# Reading the interface of a minibinder against a Knr4/Smi1-like protein

The starting design is a 74-residue minibinder whose two helices, joined by a loop, lie against a Knr4/Smi1-like domain-containing protein from Planococcaceae. Every structure and outcome here is computed, and none comes from an experiment.

Target sequence: MQEIIQLLETNKKGVEESAIRETEQKLNIRFPDQYVQLFKLTNGPEVGEWTLFPIKDPKNMKKTWDDVVRQNEEVLDGEISKNLIAIAEDGTGDYLCLKVEDGKVGDPVYLWLHETDETEELAPTLKDFIFIAQEELEDFDECIW

Starting design: GRILTEEEREKIEKLRYMLYKTRRRIVRLKEKLKEYREWGEDDDDDDDEKRIKRKIKRLEIQEMKIMIKIFLIL

Modelled complex:
């Protein structure tokens, strides 16, 4: 995970594991290990054009006001399937999601398309997604720069 | 107008989709900046506000460059 952090060029601090576990309790899920490892190093990083929702941090309520629980329970309530947990947005109305089965969250990363209400797998893991999203950002820059 | 090749039409379609997404992201970030300021705290650690502003500026430059590229093809 440390090599991934260097790719993200983030200055956001990680959160305590206890804050992650509190979010898991509120969502009634268990995040994949890669998600937990990432957020312990950086809370709510930007990955390409995607902004990952932060884990609510009692030590920093202002910076984590728009946390993953709020997004799923308030913003997206009734908009996406109950077997999806949104973990990021790209500002277009689309969301990055993980799939939930019996409270356990799978490793693959999905795109939920708001215009069609369709879901498609983007990557088999969060690490793979990060490489894909950073490569797409570089390709986009080459196209317009 | 001139007749575009299939390759040129595909590039314009891609650029128009990129432009659409860029514009939506700008709107969303301006909304987030407004909401962030409504929390109303004078916080010496204002890195998030500065980050949002820089991202808006980057996207506005990106929007302009996409429009120029489309114009140059057409």
């Amino acid at each position: 995970m440390q090599e991934i952090i260097q790719l993200l060029e983030t200055n956001k601090k990680g959160v305590e594991e206890s804050a992650i576990r509190e979010t898991e309790q509120k969502l009634n899920i268990r995040f994949p290990d890669q998600y937990v490892q990432l957020f312990k190093l950086t809370n709510g990083p930007e990955v390409g054009e995607w902004t990952l929702f932060p884990i609510k941090d009692p030590k920093n309520m202002k910076k984590t006001w728009d946390d993953v629980v709020r997004q799923n329970e308030e913003v997206l309530d009734g908009e996406i399937s109950k077997n999806l947990i949104a973990i990021a947005e790209d500002g277009t109305g689309d969301y990055l999601c993980l799939k939930v089965e019996d409270g356990k969250v799978g490793d693959p990363v999905y795109l939920w398309l708001h215009e069609t209400d369709e879901t498609e797998e983007l990557a088999p893991t969060l690490k793979d997604f990060i490489f894909i999203a950073q490569e797409e950002l570089e390709d986009f820059d080459e196209c317009i720069w | 107008g001139r007749i575009l090749t299939e390759e040129e039409r595909e590039k314009i379609e891609k650029l128009r989709y990129m432009l659409y997404k860029t514009r939506r992201r700008i709107v969303r970030l301006k909304e987030k900046l407004k909401e962030y300021r409504e929390w109303g705290e004078d916080d010496d650690d204002d890195d998030d506000e500065k980050r949002i502003k820089r991202k808006i500026k980057r996207l506005e430059i990106q929007e302009m460059k996409i429009m120029i590229k489309i114009f140059l093809i057409l």

On the binder's first helix, R24, R25 and R28 meet an acidic target loop running from E89 to T92. On the second, K55 and R58 pair with target E46 and E49, while Q62 and I66 reach a hydrophobic patch around target F140 and I144. The binder's connecting loop lies near target K62.

Each variant is made from the best design so far, the parent sequence, and compared with it. All mutations are in the binder.

## K32→R / D43→N

Q: In the first helix, K32 forms a salt bridge with target E89, and in the loop, D43 grazes target K62. What's the verdict on K32→R / D43→N?

A: Neutral: predicted binding is about the same, and the parent sequence stays. R32 pairs with target D66 instead, and N43 still grazes target K62. Trading one salt bridge for another may be an even exchange.

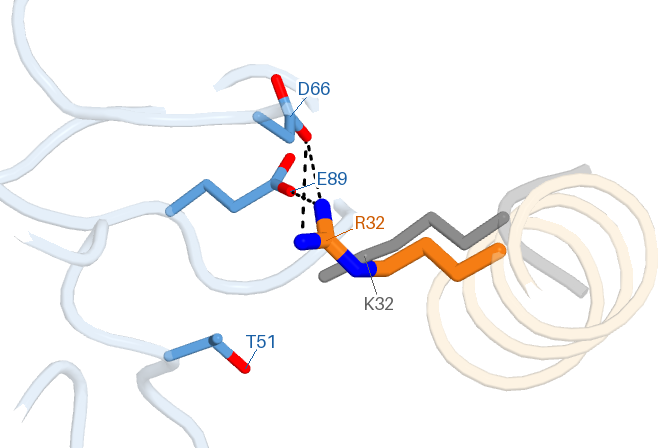
K32→R beside target T51, D66 and E89, with the old side chain gray, the new one orange and target residues blue. Only one of the repeated predictions is pictured each time, with dashes for its possible hydrogen bonds; the text follows the consensus of the predictions, so the two can differ.

## K69→A

Q: Late in the second helix, K69 hydrogen-bonds to the backbone of target C143. Is K69→A an improvement over the parent sequence?

A: Yes, a large predicted improvement, and it becomes the parent sequence. A69 rests against target W145, while binder L15 gains contact with target I144 and binder K65 with target F140. Although some contacts elsewhere disappear, removing a long, charged side chain probably lets the hydrophobic surfaces fit better.

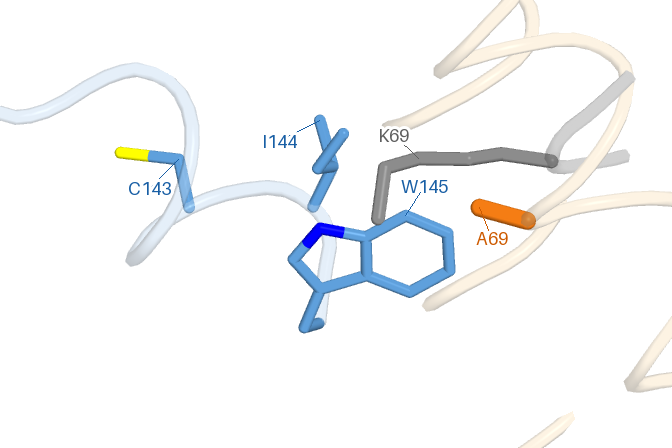
K69→A with target C143, I144 and W145.

## D44→N / Q62→L / L72→I

Q: Loop residue D44 makes a backbone hydrogen bond with target K63. In the second helix, Q62 leans on target F140 and L72 brushes target W145. Would you expect D44→N / Q62→L / L72→I to help engagement?

A: No, it is predicted to hinder engagement greatly and is discarded. L62 touches target F140 and I144, but N44 and I72 have no lasting partner, and binder K65 and I66 lose target F140. The local gain may come at the expense of neighbouring packing.

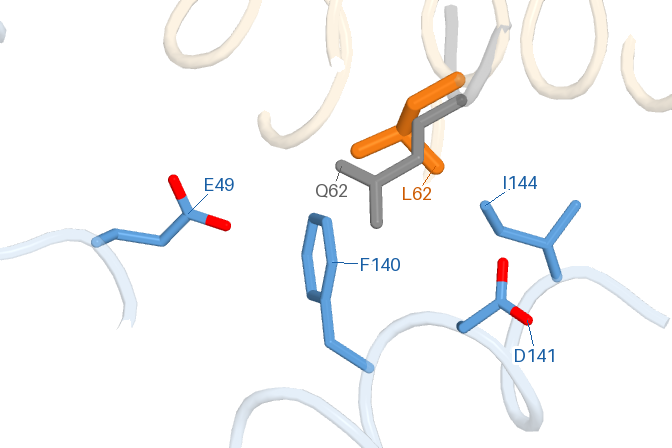
Q62→L with target E49, F140, D141 and I144.

## E41→W / D47→T / D48→E

Q: Loop residue E41 forms a salt bridge with target K62. Early in the second helix, D47 skims target N11 and D48 pairs with target K63. What happens if we go with E41→W / D47→T / D48→E?

A: Predicted binding gets weaker, so the parent sequence stands. W41 lies against target K62, T47 grazes target K63, and E48 meets target W65. Both salt bridges to the lysines are gone, a plausible cause.

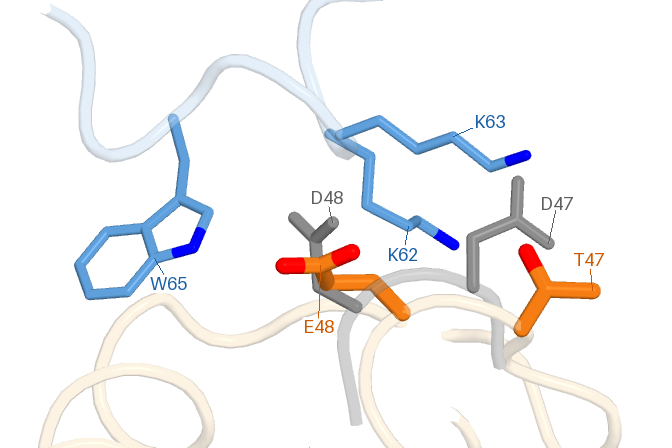
D48→E and D47→T near target K62, K63 and W65, with the old binder laid onto the new pose.

## Q62→N / I68→L

Q: On the second helix, Q62 contacts target F140 and I68 contacts target W145. Should Q62→N / I68→L go into affinity maturation?

A: It is optional: predicted binding seems unaffected, and it is not carried forward. Both replacements keep their partners, probably because each preserves the original chemistry.

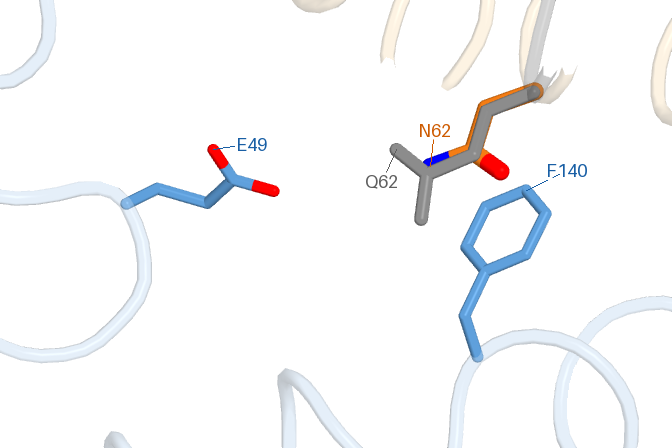
Q62→N with target E49 and F140.

## R24→Q / K65→Y

Q: R24 rests on target T92 and hydrogen-bonds to its backbone. K65 touches target F140 and forms a salt bridge with target D141. Is binding diminished by R24→Q / K65→Y?

A: Yes, predicted binding is greatly diminished, and the variant is dropped. Q24 touches target T92 without the hydrogen bond, Y65 only brushes target I144, and binder L15 and I68 lose hydrophobic contacts. Tyrosine may fit this patch poorly, though the mutations' effects cannot be separated.

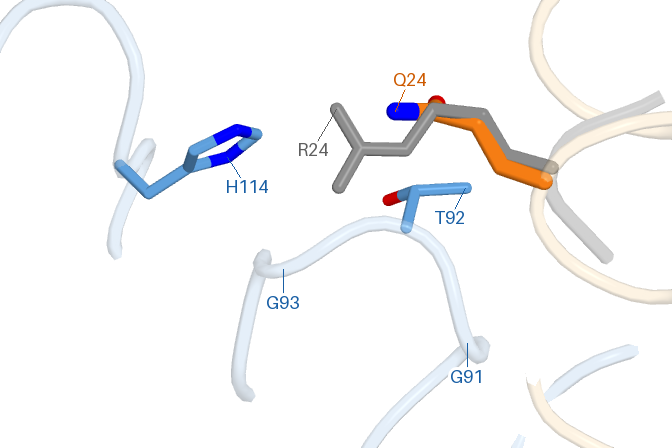
R24→Q with target G91, T92, G93 and H114.

## Y20→N / R24→T / Y36→D

Q: Along the first helix, Y20 hydrogen-bonds to target E115 and R24 to the backbone of target T92, while Y36 has no stable partner. What's the verdict on Y20→N / R24→T / Y36→D?

A: Unfavourable, with weaker predicted binding, so the parent sequence stays. N20 loses contact, T24 merely rests on target T92, and D36 stays unengaged. The shorter side chains at 20 and 24 may lack the reach for polar contacts.

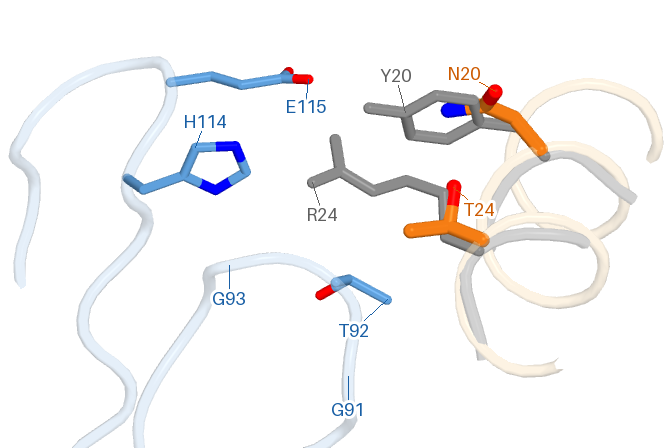
R24→T and Y20→N with target T92, H114 and E115.

## R24→M / K32→N / L59→R

Q: R24 bonds to the backbone of target T92, K32 pairs with target E89, and second-helix L59 grazes target E49. Is R24→M / K32→N / L59→R an improvement?

A: No, it is a large predicted step backward and is discarded. The binder cannot be placed reliably, so no new contacts can be read to explain the result.

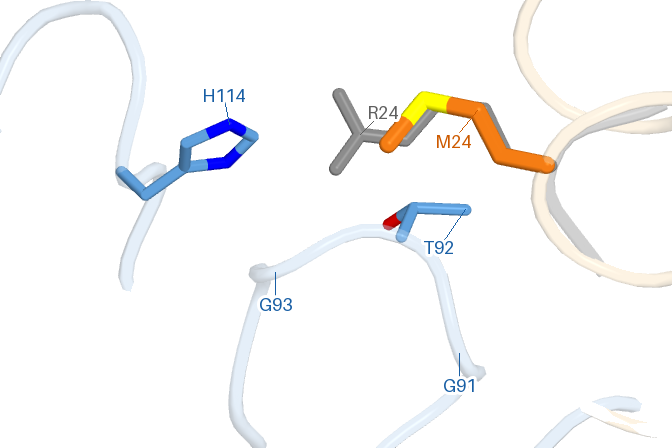
R24→M with target G91, T92, G93 and H114.

## Y36→F / W39→I / D47→P

Q: In the parent sequence, Y36 and W39, near the end of the first helix, have no persistent target contact, and D47 skims target N11. Would you expect Y36→F / W39→I / D47→P to help?

A: Yes, it is predicted to help, and it becomes the parent sequence. F36 settles against target K63 and I39 against target K62 and W65, while P47 still skims target N11. Binder D46 gains a salt bridge with target K63. Lysine has a hydrocarbon stem as well as a charged tip, and together these mutations may let the binder use both.

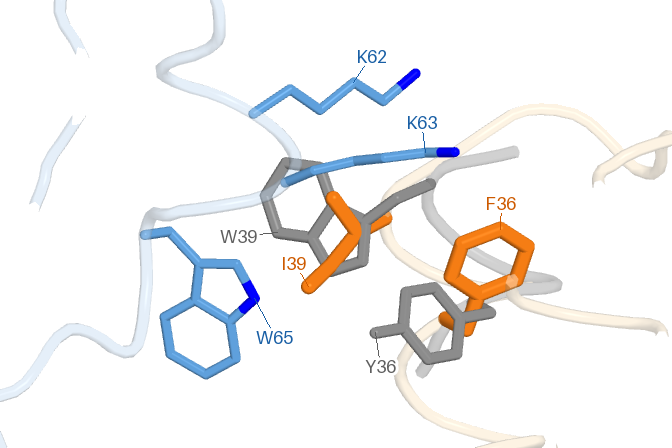
W39→I and Y36→F with target K62, K63 and W65.

## R25→K / F36→Y / D48→E

Q: R25 nestles among target E49, D90, G91 and T92, holding that aspartate by a salt bridge and a hydrogen bond to its backbone. F36 touches target K63, and D48 pairs with it. What happens with R25→K / F36→Y / D48→E?

A: Predicted binding gets much weaker, and the variant is dropped. K25 pairs with target E49 and loses both bonds to target D90. Y36 only brushes target K63, and E48 turns to target K12. Lysine probably cannot copy arginine's forked bonding, but loosening around target K63 could matter too.

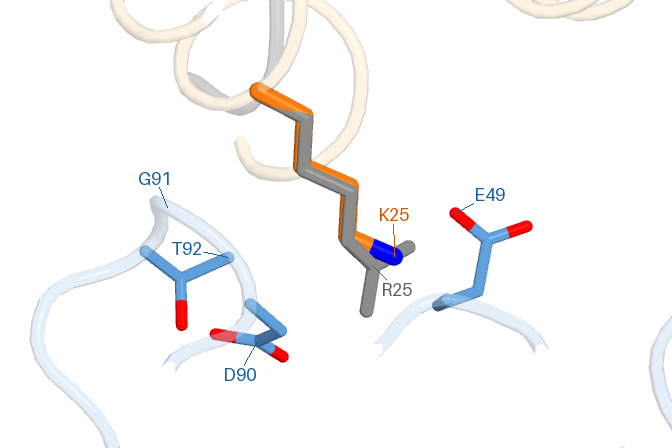
R25→K with target E49, D90, G91 and T92.

## R24→F / R28→Q

Q: R24 bonds to the backbone of target T92, while R28 pairs with target E89 and lies over target G91. Should R24→F / R28→Q go into affinity maturation?

A: No, it seems to undermine predicted binding severely. The modelled complex is too uncertain to assign contacts. Removing positive charge beside an acidic loop is one possible explanation.

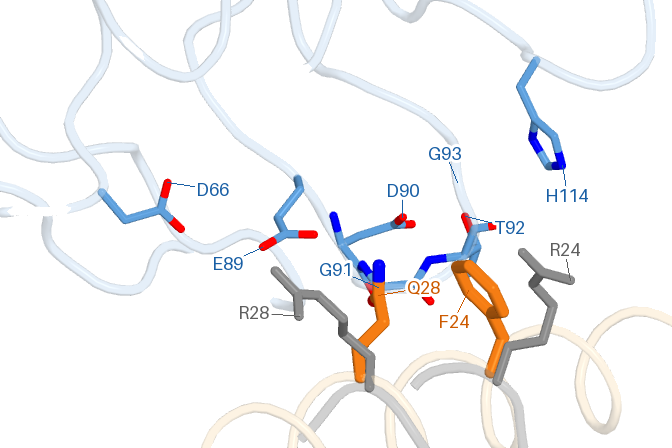
R28→Q and R24→F near target D66, E89, G91 and T92, with the variant laid onto the earlier design's pose.

## K11→H / K14→M

Q: Early in the first helix, K11 hydrogen-bonds to the backbone of target C143, and K14 has no regular partner. Is binding diminished by K11→H / K14→M?

A: No, predicted binding is about the same, and the parent sequence stays. H11 touches target I144 and bonds to its backbone, while M14 grazes target C143. One hydrogen bond appears to substitute for the other.

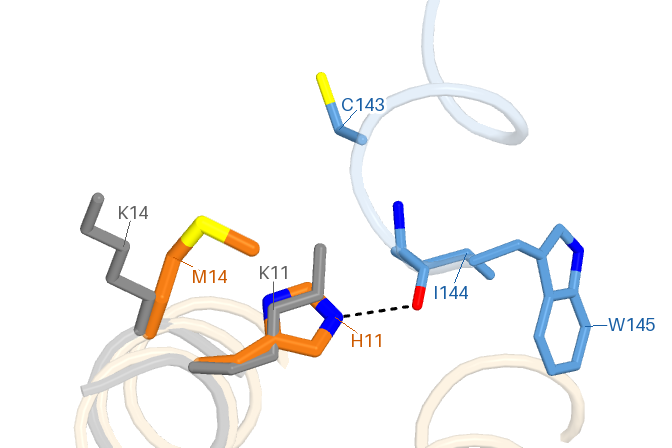
K11→H and K14→M with target C143, I144 and W145.

## L29→S / K65→L

Q: First-helix L29 makes no lasting target contact. K65 lies against target F140 and I144 and pairs with target D141. What's the verdict on L29→S / K65→L?

A: Favourable: predicted binding improves, and this becomes the parent sequence. S29 stays unengaged, and L65 keeps target F140 without the salt bridge. Binder A69 now reaches target I144, and binder K32 hydrogen-bonds to target T51. Leucine plausibly suits the hydrophobic patch, though S29 could contribute indirectly.

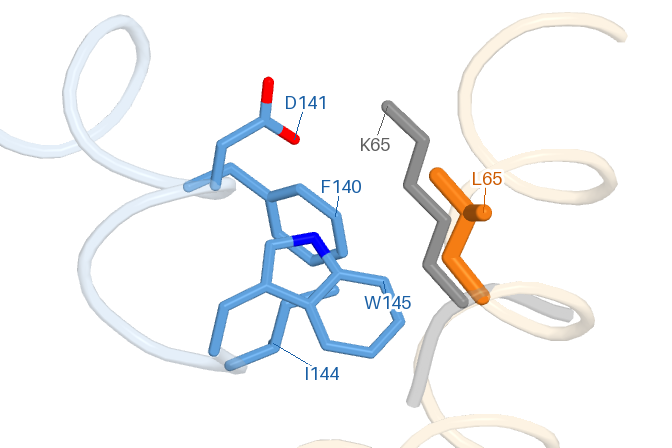
K65→L with target F140, D141, I144 and W145.

## I66→F

Q: In the second helix, I66 sits against target F140. Is I66→F an improvement over the parent sequence?

A: No, it is a predicted step backward and is not kept. F66 reaches target F140 and I144, but binder K11 and L15 lose target I144, and K11 also loses its bond to target C143. The larger ring may crowd the first helix away.

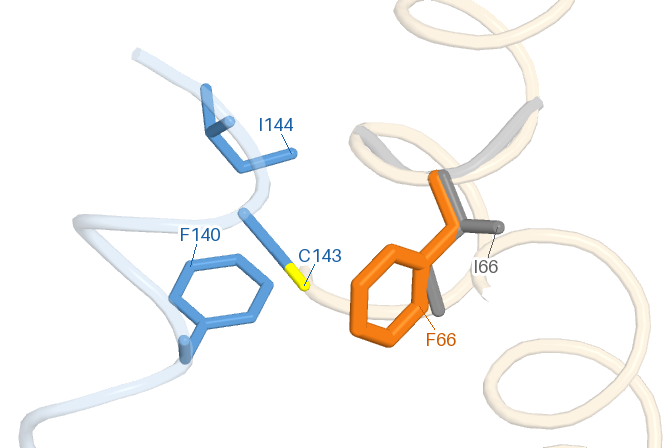
I66→F with target F140, C143 and I144.

## Y20→R / R24→L / E41→G

Q: Y20 hydrogen-bonds to target E115, R24 bonds to the backbone of target T92, and E41 touches target K63. Would you expect Y20→R / R24→L / E41→G to help?

A: No, predicted engagement seems unaffected, so the parent sequence stands. R20 forms a salt bridge with target E115, L24 rests on target T92, and G41 loses contact. The R24 hydrogen bond thus looks dispensable here, perhaps because the new salt bridge compensates.

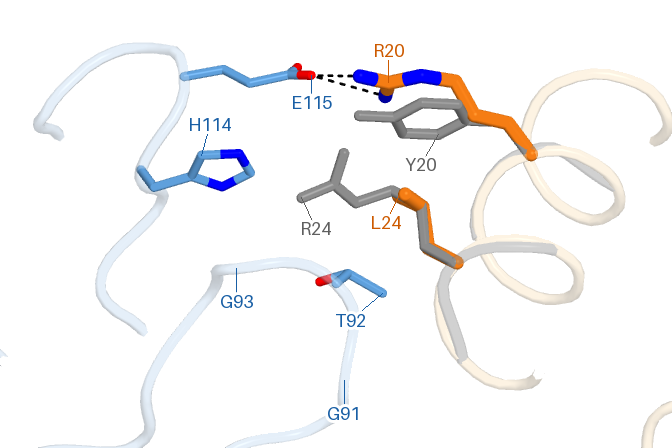
R24→L and Y20→R with target T92, H114 and E115.

## K32→R

Q: K32 now hydrogen-bonds to target T51 and pairs with target E89. What happens if we go with K32→R alone?

A: Predicted binding is roughly unchanged, and the parent sequence stays. R32 keeps the bond to target T51 and pairs with target E46 instead. With several acidic partners nearby, either positive side chain seems to serve.

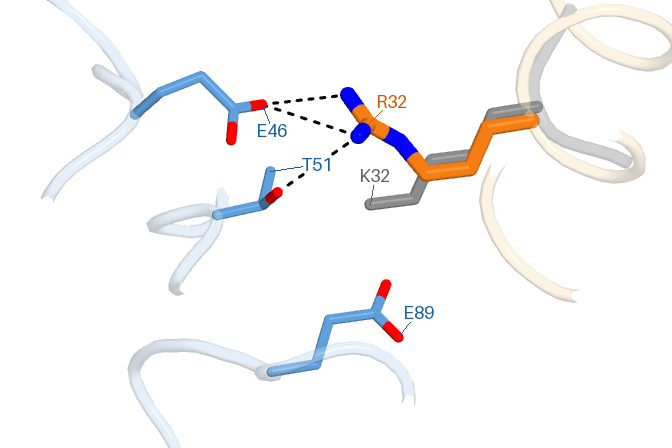
K32→R with target E46, T51 and E89.

## The final design and what the target wants

The best design carries L29→S / Y36→F / W39→I / D47→P / K65→L / K69→A and is predicted to bind far better than the start.

Final design: GRILTEEEREKIEKLRYMLYKTRRRIVRSKEKLKEFREIGEDDDDDPDEKRIKRKIKRLEIQEMLIMIAIFLIL

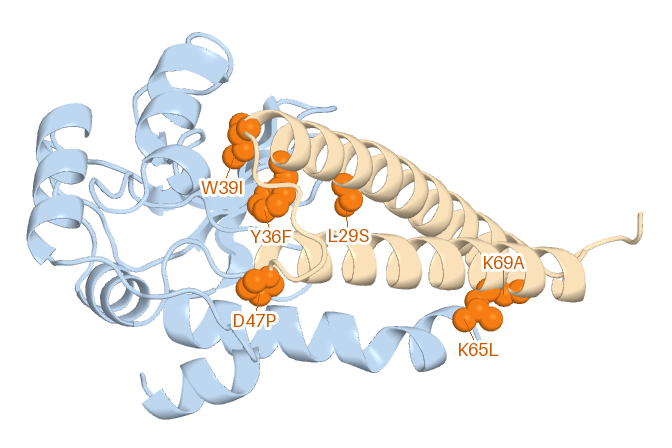
The whole final complex, with the target pale blue, the binder pale orange and side chains that differ from the start as orange spheres.

At the hydrophobic patch of target F140, I144 and W145, the predictions favour compact nonpolar side chains: alanine at binder position 69, the clearest single gain, alongside L65 and I66. Aromatic bulk fares worse at 66 and, in combination, at 65. Either glutamine or asparagine serves at 62.

Facing target E46, E49, E89 and D90, they favour positive charge, supplied by binder R25, R28, K55 and R58, with lysine or arginine at 32. Variants replacing R25 or R28 fare much worse, though always with other mutations, and K55 and R58 go untested. Position 24 accepts leucine alongside R20 and G41, but every other variant that changes it loses ground.

Around target K62, K63 and W65, the predictions favour hydrophobic F36 and I39 on the binder, introduced together with P47, and short acidic side chains at 46 and 48. Both variants carrying glutamate at 48 do worse. Across the interface, they caution against gaining one contact at the cost of those its neighbours already make.